User: The target is the KH-like domain of GTPase Der from Chloroflexus aggregans.

Target sequence: KRIPTSELNNFLREVVVQQPPMAVKKGAHLRLYYAVQPQTEPPVFLFFANDSELVHWSYARYLENRLRERYGFQGTPIVIVFRSRE

Starting antibody Fv, numbered sequentially along each chain: VH: EVQLVESGGGLVQPGRSLRLSCTASGFTFSNYKMSWVRQAPGKGLEWVAEIRPKAQGYHTEYAESVKGRFTISRDDSKSIVYLQMNSLRTEDTALYYCTRNHNLKASEGNNLYYAMNVWGKGTTVTVSS VL: DIQMTQSPSSVSASVGDRVTITCRASQSVEIGLNWYQQKPGKAPKLLIYAALILQSGVPSRFSGSGSGTDFTLTISSLQPEDFASYFCQQVASDVATFGGGTKVEME

Predicted structure:
Amino acid sequence: KRIPTSELNNFLREVVVQQPPMAVKKGAHLRLYYAVQPQTEPPVFLFFANDSELVHWSYARYLENRLRERYGFQGTPIVIVFRSRE
Amino acid sequence: EVQLVESGGGLVQPGRSLRLSCTASGFTFSNYKMSWVRQAPGKGLEWVAEIRPKAQGYHTEYAESVKGRFTISRDDSKSIVYLQMNSLRTEDTALYYCTRNHNLKASEGNNLYYAMNVWGKGTTVTVSS
Amino acid sequence: DIQMTQSPSSVSASVGDRVTITCRASQSVEIGLNWYQQKPGKAPKLLIYAALILQSGVPSRFSGSGSGTDFTLTISSLQPEDFASYFCQQVASDVATFGGGTKVEME
Repeated sequence: KRIPTSELNNFLREVVVQQPPMAVKKGAHLRLYYAVQPQTEPPVFLFFANDSELVHWSYARYLENRLRERYGFQGTPIVIVFRSRE
Repeated sequence: EVQLVESGGGLVQPGRSLRLSCTASGFTFSNYKMSWVRQAPGKGLEWVAEIRPKAQGYHTEYAESVKGRFTISRDDSKSIVYLQMNSLRTEDTALYYCTRNHNLKASEGNNLYYAMNVWGKGTTVTVSS
Repeated sequence: DIQMTQSPSSVSASVGDRVTITCRASQSVEIGLNWYQQKPGKAPKLLIYAALILQSGVPSRFSGSGSGTDFTLTISSLQPEDFASYFCQQVASDVATFGGGTKVEME
């Protein structure tokens, strides 16, 4: 199953508004700019961030749970990865 | 534009030393892990050494074949990576590439997966009598 | 050190063919595997990282699959510019290693 990029980015905006990432360093906040799904077997979701090192495991879990809630993928491992933009 | 330019290669006798330089431009050099990769004539790619950015303590790693003889270092103020090559052997003859690495963090596990997304054109080292 | 066994060492193929190159790691590298293309006289170019993700600007006929120990690079329909050497690289450990390479040449 492939989620169109526009739909995936609407999803991203919704879930970030619902629960914004918490600060993990002095004044540093994780910002997620956009997402793509480059692979379907297995499903891979790539999120572009200001700094991938700012991603806390609990927020990655939150994103995974929201993806599964919205799109299913029951019984299917999904791969979620984060990359620093530029 | 992002560029890596290697220099300092040449012809040298076994047992001697050379220092390679890699001048970086077009990106925030101090944020990136930098590596050296070599390729002997007609052969495959061999990872040689790497140096992590300041945020990761400037940690270095070396291929077993060069450990104790080669030293990688960096000067973030000049955006230069160095490879000091001592006690050179004929099997060190190769084209030496400088690379910039980007990282990817997976949601599971703690691993950062690097990939060499920028390569220089290389500088040739020939070790011969 | 993690050893990478890349096969085949060479492939003779024609334009339009499907080409498959494999890499096997001596222990699990999870998704820490990259693929590079190198044309004669040129520096290598990143094609695929994290086993699966196509680098920006790389044609969609290239794809990667696998995780753990067994990985595949596939060219779905070989083009004239795809005759080159291909290398895998594991990046799961502090000491990275390349596979031995696969030369894809015109039949």

Advisor: Every structure and outcome here reflects how a prediction model sees the interface, not a laboratory measurement.

User: How does a design with serine in place of heavy-chain Asn103 fare?

Advisor: It ties in silico with the starting design, which stays the parent, the best so far. Asparagine hydrogen-bonds to target Ser52, whereas serine only grazes that area, so the bond seems dispensable here.

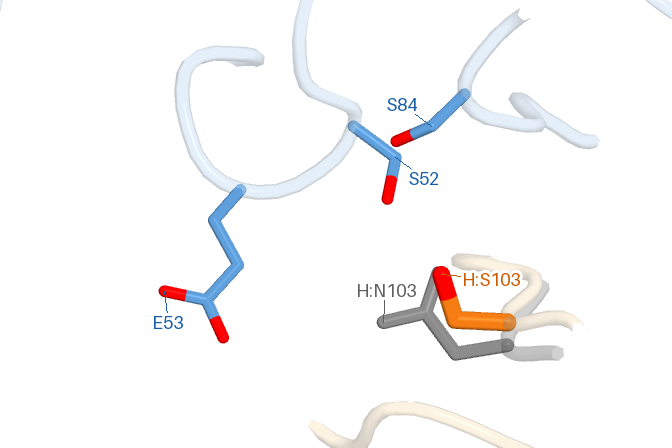
Serine (orange) in place of heavy-chain Asn103 (gray), with target Ser52, Glu53 and Ser84 in blue. Dashes in these pictures mark polar contacts in a single prediction; the text counts only contacts that most of the models share.

User: What about leucine in place of heavy-chain Ser107?

Advisor: The prediction is about level, and the parent stays. Serine rests against target Ile80 and hydrogen-bonds to its backbone through both side chain and backbone. The leucine design cannot be placed reliably, leaving its contacts unknown.

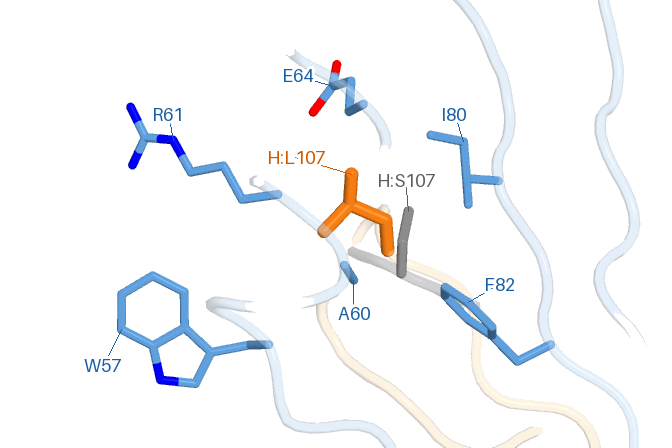
Leucine in place of heavy-chain Ser107, with target Trp57, Glu64 and Ile80.

User: And tyrosine in place of heavy-chain Lys105?

Advisor: This design underperforms in silico and is dropped. Lysine lies against target Ser52, hydrogen-bonds to the Val55 backbone and pairs its own backbone with Phe82. The new design's position on the target is too uncertain for contacts to explain the loss.

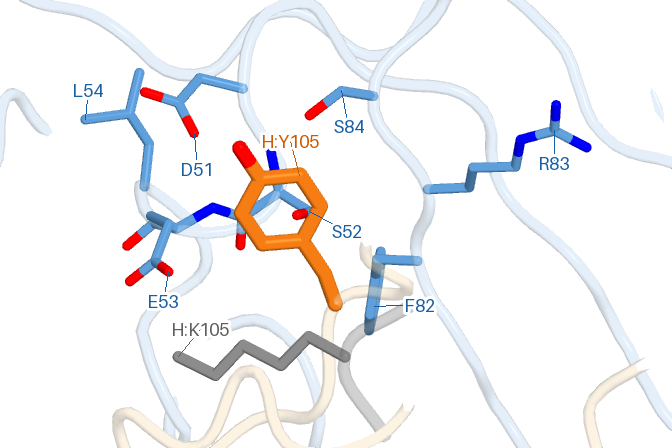
Tyrosine in place of heavy-chain Lys105, overlaid on the parent's pose, with target Ser52 and Phe82.

User: What if the heavy chain has both arginine in place of Pro53 and serine in place of Asn103?

Advisor: The pair far outperforms the parent in silico, and both substitutions carry forward. Proline has no consistent contact, while arginine forms salt bridges from CDR-H2 to target Asp51 and Glu53. Serine keeps the hydrogen bond to target Ser52. Elsewhere, heavy-chain Gln56 settles against target Glu53, and heavy-chain Glu108 no longer sits near the similarly charged target Glu64. Since serine alone is neutral, arginine's match to the acidic patch probably drives the gain, though the substitutions may cooperate.

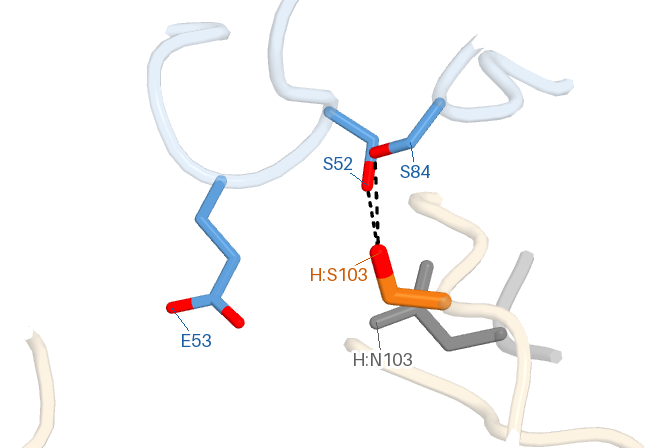
Serine in place of heavy-chain Asn103, with target Ser52, Glu53 and Ser84.

User: How about tryptophan in place of heavy-chain Arg53?

Advisor: It underperforms by a wide margin in silico, so arginine stays. Tryptophan merely brushes target Glu53 and the salt bridges vanish, although light-chain Leu52 gains contact with target Gln39. Bulk apparently cannot stand in for positive charge at this patch.

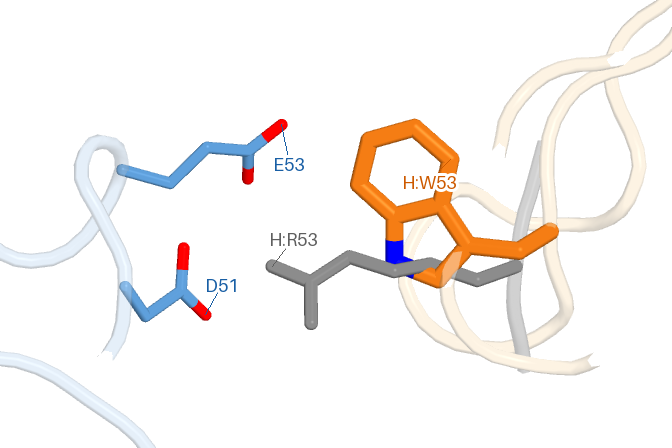
Tryptophan in place of heavy-chain Arg53, with target Asp51 and Glu53.

User: What does serine in place of light-chain Leu52 do?

Advisor: In silico it underperforms, and leucine is kept. Leucine covers target Pro42 and Val44, whereas serine touches Gln39 instead. A small polar side chain probably suits that nonpolar surface less well, and a new hydrogen bond from heavy-chain Asn117 to target Glu86 does not make up the difference.

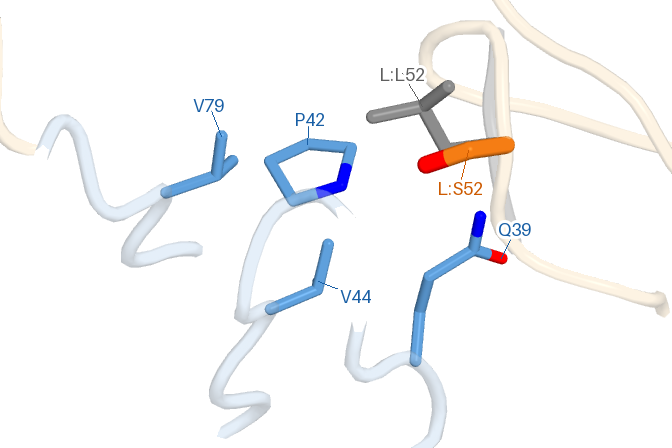
Serine in place of light-chain Leu52, with target Gln39, Pro42 and Val44.

User: What does tyrosine in place of heavy-chain Lys105 give on the current parent?

Advisor: Here it outperforms in silico and becomes the parent. Tyrosine retains the backbone pairing with target Phe82 and trades lysine's hydrogen bond to Val55 for broader packing across Ser52, Val55, Ala60 and Phe82. Heavy-chain Gln56 loses its packing against target Glu53. The ring plausibly suits this largely nonpolar site, but given its opposite effect on the starting design, the benefit appears to depend on heavy-chain Arg53, Ser103 or both.

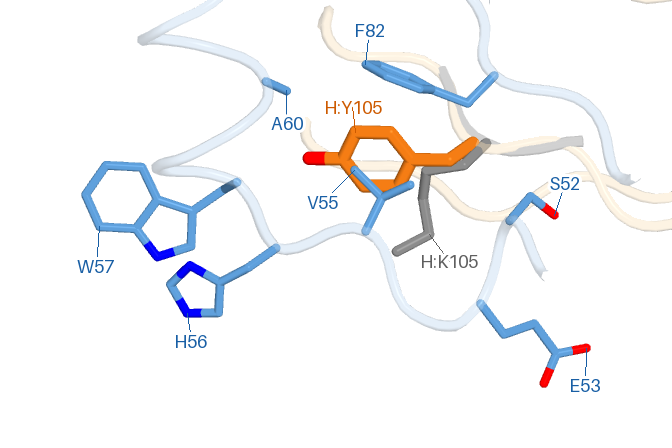
Tyrosine in place of heavy-chain Lys105, with target Ser52, Val55, Ala60 and Phe82.

User: And tyrosine in place of heavy-chain Ser107?

Advisor: That outperforms the parent in silico and is carried forward. The backbone pairing with target Ile80 survives, while serine's side-chain hydrogen bond is lost. The ring reaches beyond Ile80 to Trp57, Ala60, Arg61 and Glu64 on a target helix, and its hydroxyl hydrogen-bonds to Glu64. Spanning strand and helix may be what helps.

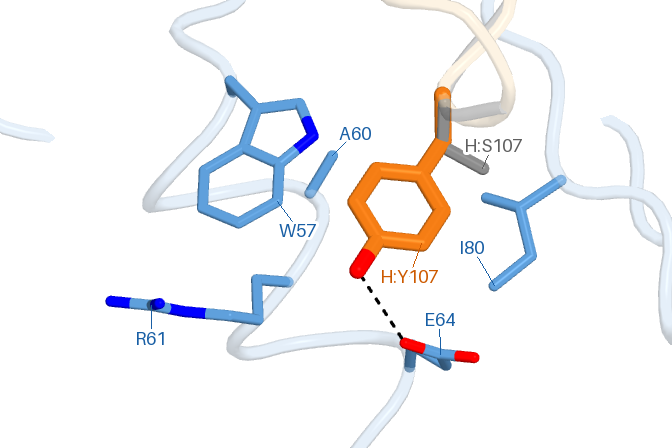
Tyrosine in place of heavy-chain Ser107, with target Trp57, Ala60, Arg61, Glu64 and Ile80.

User: What about alanine in place of heavy-chain Tyr107, together with glutamate in place of light-chain Gln55?

Advisor: The design roughly matches the parent in silico, and neither substitution is kept. Alanine holds on to target Ile80 but gives up the helix, and heavy-chain Asn110 leaves target Trp57. Glutamate turns a hydrogen bond with target Arg83 into a salt bridge, yet sits near the negative Glu86. Heavy-chain His102 and light-chain Leu52 gain contact with target Glu86 and Val79, respectively. The effects may cancel, or each may be small.

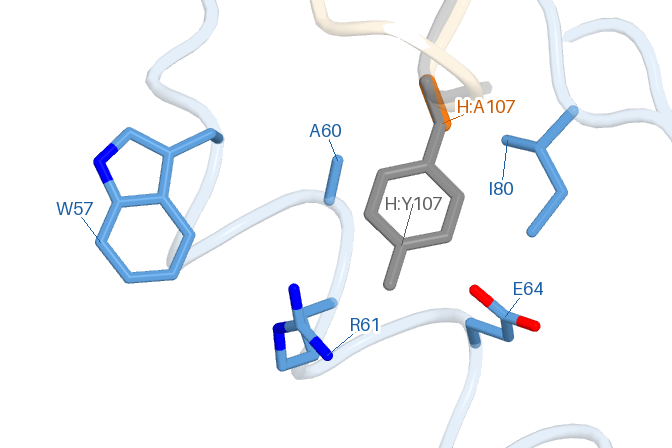
Alanine in place of heavy-chain Tyr107, with target Trp57, Glu64 and Ile80.

User: How does lysine in place of heavy-chain Tyr107 compare?

Advisor: It underperforms in silico, so tyrosine remains. Lysine keeps most of the packing and forms a salt bridge with target Glu64, but loses Trp57. The cost of partly burying a charge near target Arg61 may outweigh that bridge.

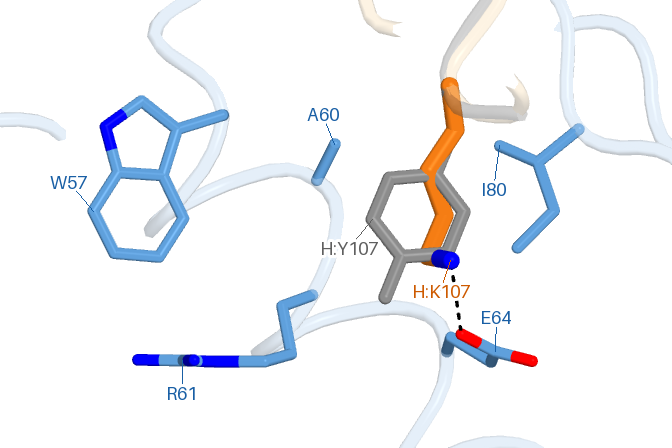
Lysine in place of heavy-chain Tyr107, with target Trp57, Arg61 and Glu64.

User: Suppose the heavy chain has glycine in place of Ser103 and arginine in place of Asn117?

Advisor: The computed result is about even, leaving the parent unchanged. Glycine keeps a backbone hydrogen bond to target Ser52 but loses serine's side-chain bonds to Ser52 and Ser84. Where asparagine only skims target Arg83, arginine brings a like charge close. Light-chain contacts with target Val44 and Leu46 also thin out. These changes look unfavorable, so they do not explain the tie.

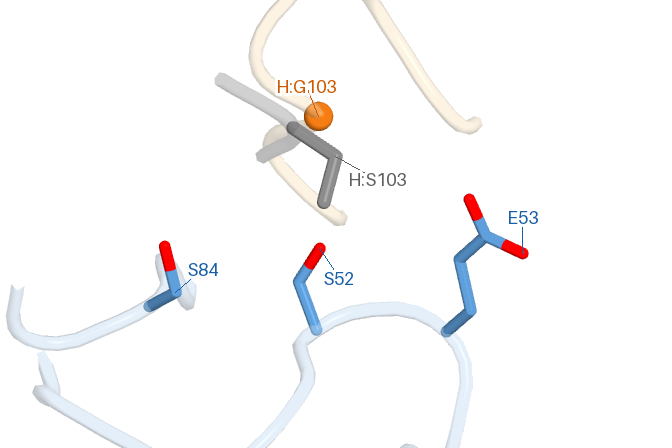
Glycine in place of heavy-chain Ser103, with target Ser52 and Ser84.

User: And valine in place of heavy-chain Ala106?

Advisor: It is on par in silico and is not adopted. Valine rests on target Val81, which alanine hardly reaches, but the added nonpolar contact brings no evident benefit.

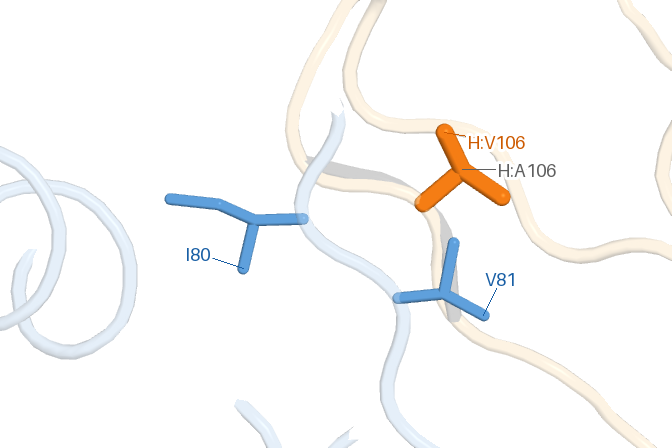
Valine in place of heavy-chain Ala106, with target Ile80 and Val81.

User: What happens with leucine in place of heavy-chain Asn110?

Advisor: The design underperforms severely in silico and is set aside. Asparagine lies against target Trp57, whereas leucine finds no lasting contact, and heavy-chain Tyr107 loses Trp57 too. Asparagine often stabilizes turns, so it may support the shape of CDR-H3.

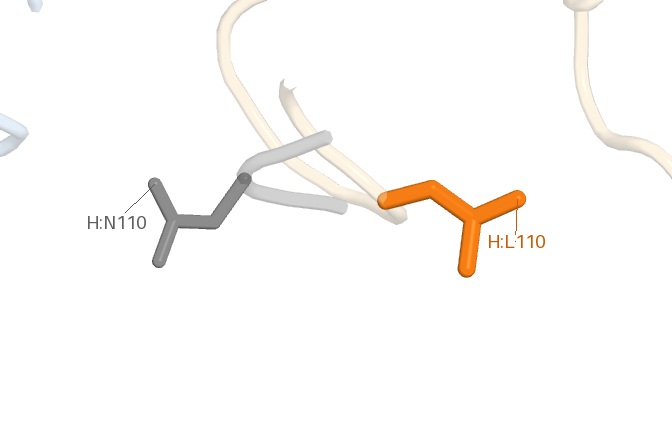
Leucine in place of heavy-chain Asn110, with the parent overlaid on the new pose and no target residue near enough to draw.

User: How about histidine in place of heavy-chain Tyr105?

Advisor: In silico it underperforms by a large margin, and tyrosine stays. Histidine keeps the backbone pairing with target Phe82 and adds a hydrogen bond to the Ser52 backbone, but no longer packs against Phe82. Heavy-chain Ser103 loses its backbone bond to target Ser52, and heavy-chain Tyr107 and Asn110 both leave target Trp57. Despite new light-chain contacts with target Pro38 and Pro42, the smaller, more polar ring seems to seat the loop less well.

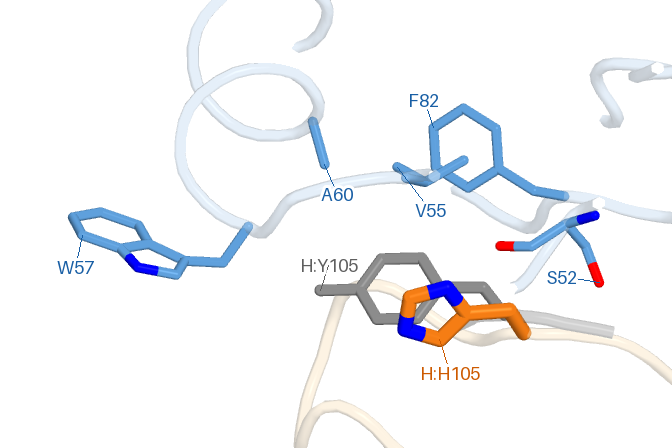
Histidine in place of heavy-chain Tyr105, with target Ser52, Val55 and Phe82.

User: What about phenylalanine in place of light-chain Tyr49?

Advisor: It draws level in silico, and the parent stands. Without its hydroxyl, this framework residue loses both its hydrogen bond and its packing with target Arg83. Nearby light-chain contacts with target Val44 and Leu46 also go. The contacts do not show why this is tolerated.

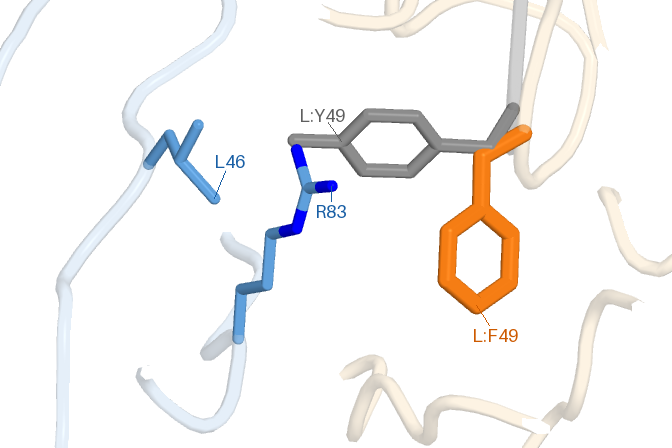
Phenylalanine in place of light-chain Tyr49, with target Leu46 and Arg83.

User: And valine in place of heavy-chain His102?

Advisor: This design outperforms in silico and takes over as parent. Valine gives up histidine's hydrogen bond to target Arg83 but packs against Ser84 as well as Arg83. The heavy-chain Leu104 backbone gains a hydrogen bond to target Ser52, and light-chain Leu52 reaches target Val79. A compact, branched side chain may fit better along this target strand.

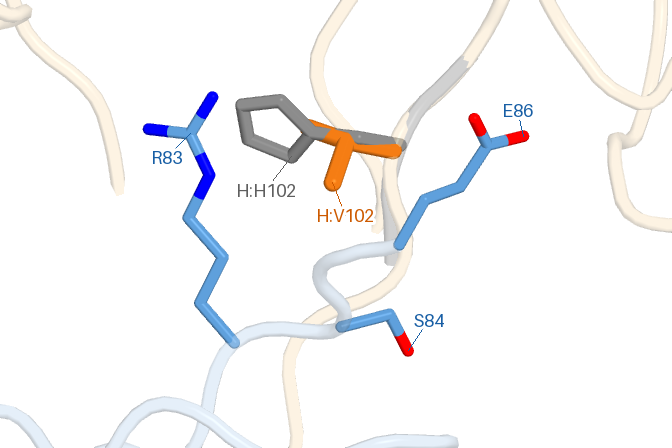
Valine in place of heavy-chain His102, with target Arg83, Ser84 and Glu86.

User: What does alanine in place of heavy-chain Tyr107 do by itself?

Advisor: It performs about equally in silico, so the parent keeps tyrosine. Alanine loses the helix contacts while preserving the packing and backbone pairing with target Ile80. The ring thus seems dispensable in this parent, and its extra contacts may not fully explain its earlier advantage over serine.

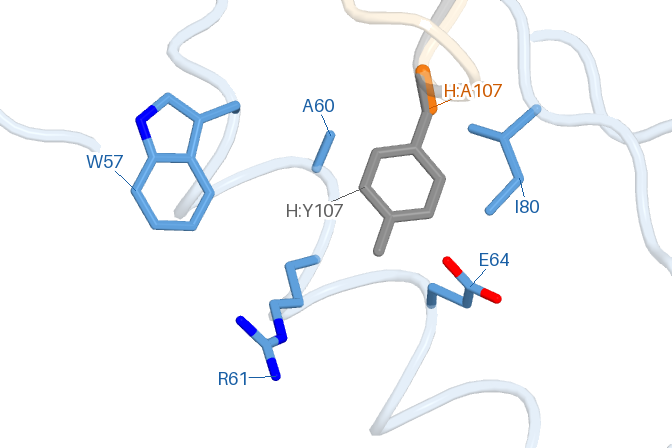
Alanine in place of heavy-chain Tyr107, with target Trp57, Ala60, Arg61, Glu64 and Ile80.

User: How does isoleucine in place of heavy-chain Tyr105 fare?

Advisor: It greatly underperforms in silico and is dropped. Isoleucine still touches target Ser52 and pairs with the Phe82 backbone, but loses the packing against Val55 and Phe82. Heavy-chain Leu104 loses its bond to target Ser52, light-chain Leu52 leaves target Val79, and heavy-chain Glu108 comes near the negative target Glu64. Taken with histidine, this suggests that neither a small ring nor hydrophobicity alone replaces tyrosine's reach.

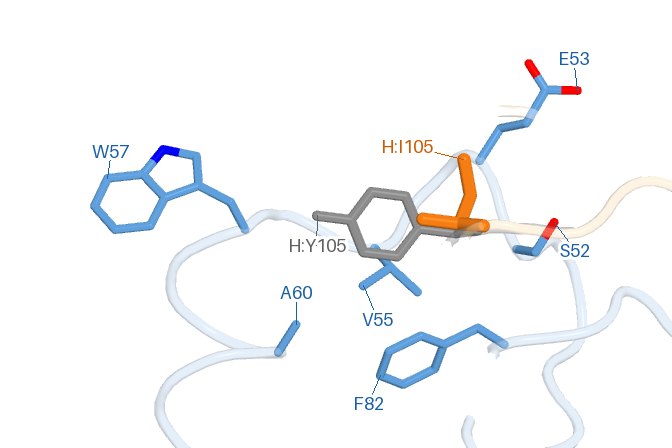
Isoleucine in place of heavy-chain Tyr105, with target Ser52, Val55 and Phe82.

User: Which design is best overall?

Advisor: The one carrying heavy-chain Arg53, Val102, Ser103, Tyr105 and Tyr107, with the light chain unchanged. It far outperforms the starting design in silico, and its interface is predicted with confidence.

Its sequence: VH: EVQLVESGGGLVQPGRSLRLSCTASGFTFSNYKMSWVRQAPGKGLEWVAEIRRKAQGYHTEYAESVKGRFTISRDDSKSIVYLQMNSLRTEDTALYYCTRNVSLYAYEGNNLYYAMNVWGKGTTVTVSS VL: DIQMTQSPSSVSASVGDRVTITCRASQSVEIGLNWYQQKPGKAPKLLIYAALILQSGVPSRFSGSGSGTDFTLTISSLQPEDFASYFCQQVASDVATFGGGTKVEME

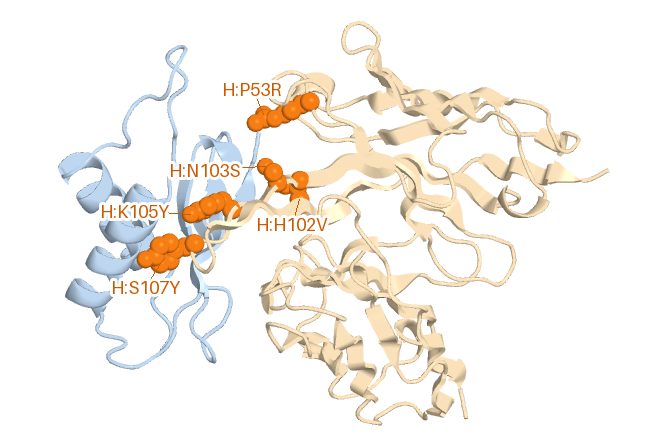
The whole complex, with the target pale blue, the binder pale orange and side chains that differ from the start as orange spheres.

User: What does this target want from a binder?

Advisor: The predictions favor a CDR-H3 that runs along the target's strand, with the backbones of heavy-chain positions 103, 105 and 107 pairing with target Ser84, Phe82 and Ile80. They also favor a positive charge, heavy-chain Arg53, facing target Asp51 and Glu53.

In that setting, the preferred heavy-chain side chains are a compact valine at 102 against target Arg83 and Ser84, a large aromatic tyrosine at 105 against target Val55 and Phe82, and asparagine at 110 beside target Trp57. Tyrosine and alanine both serve at heavy-chain 107, and light-chain 52 favors nonpolar leucine near target Val44.

The predictions argue against tryptophan at heavy-chain 53, histidine or isoleucine at 105, lysine at 107 and leucine at 110, and against serine at light-chain 52. An added contact or salt bridge does not guarantee a computed gain, so each substitution is best judged in the parent that will carry it.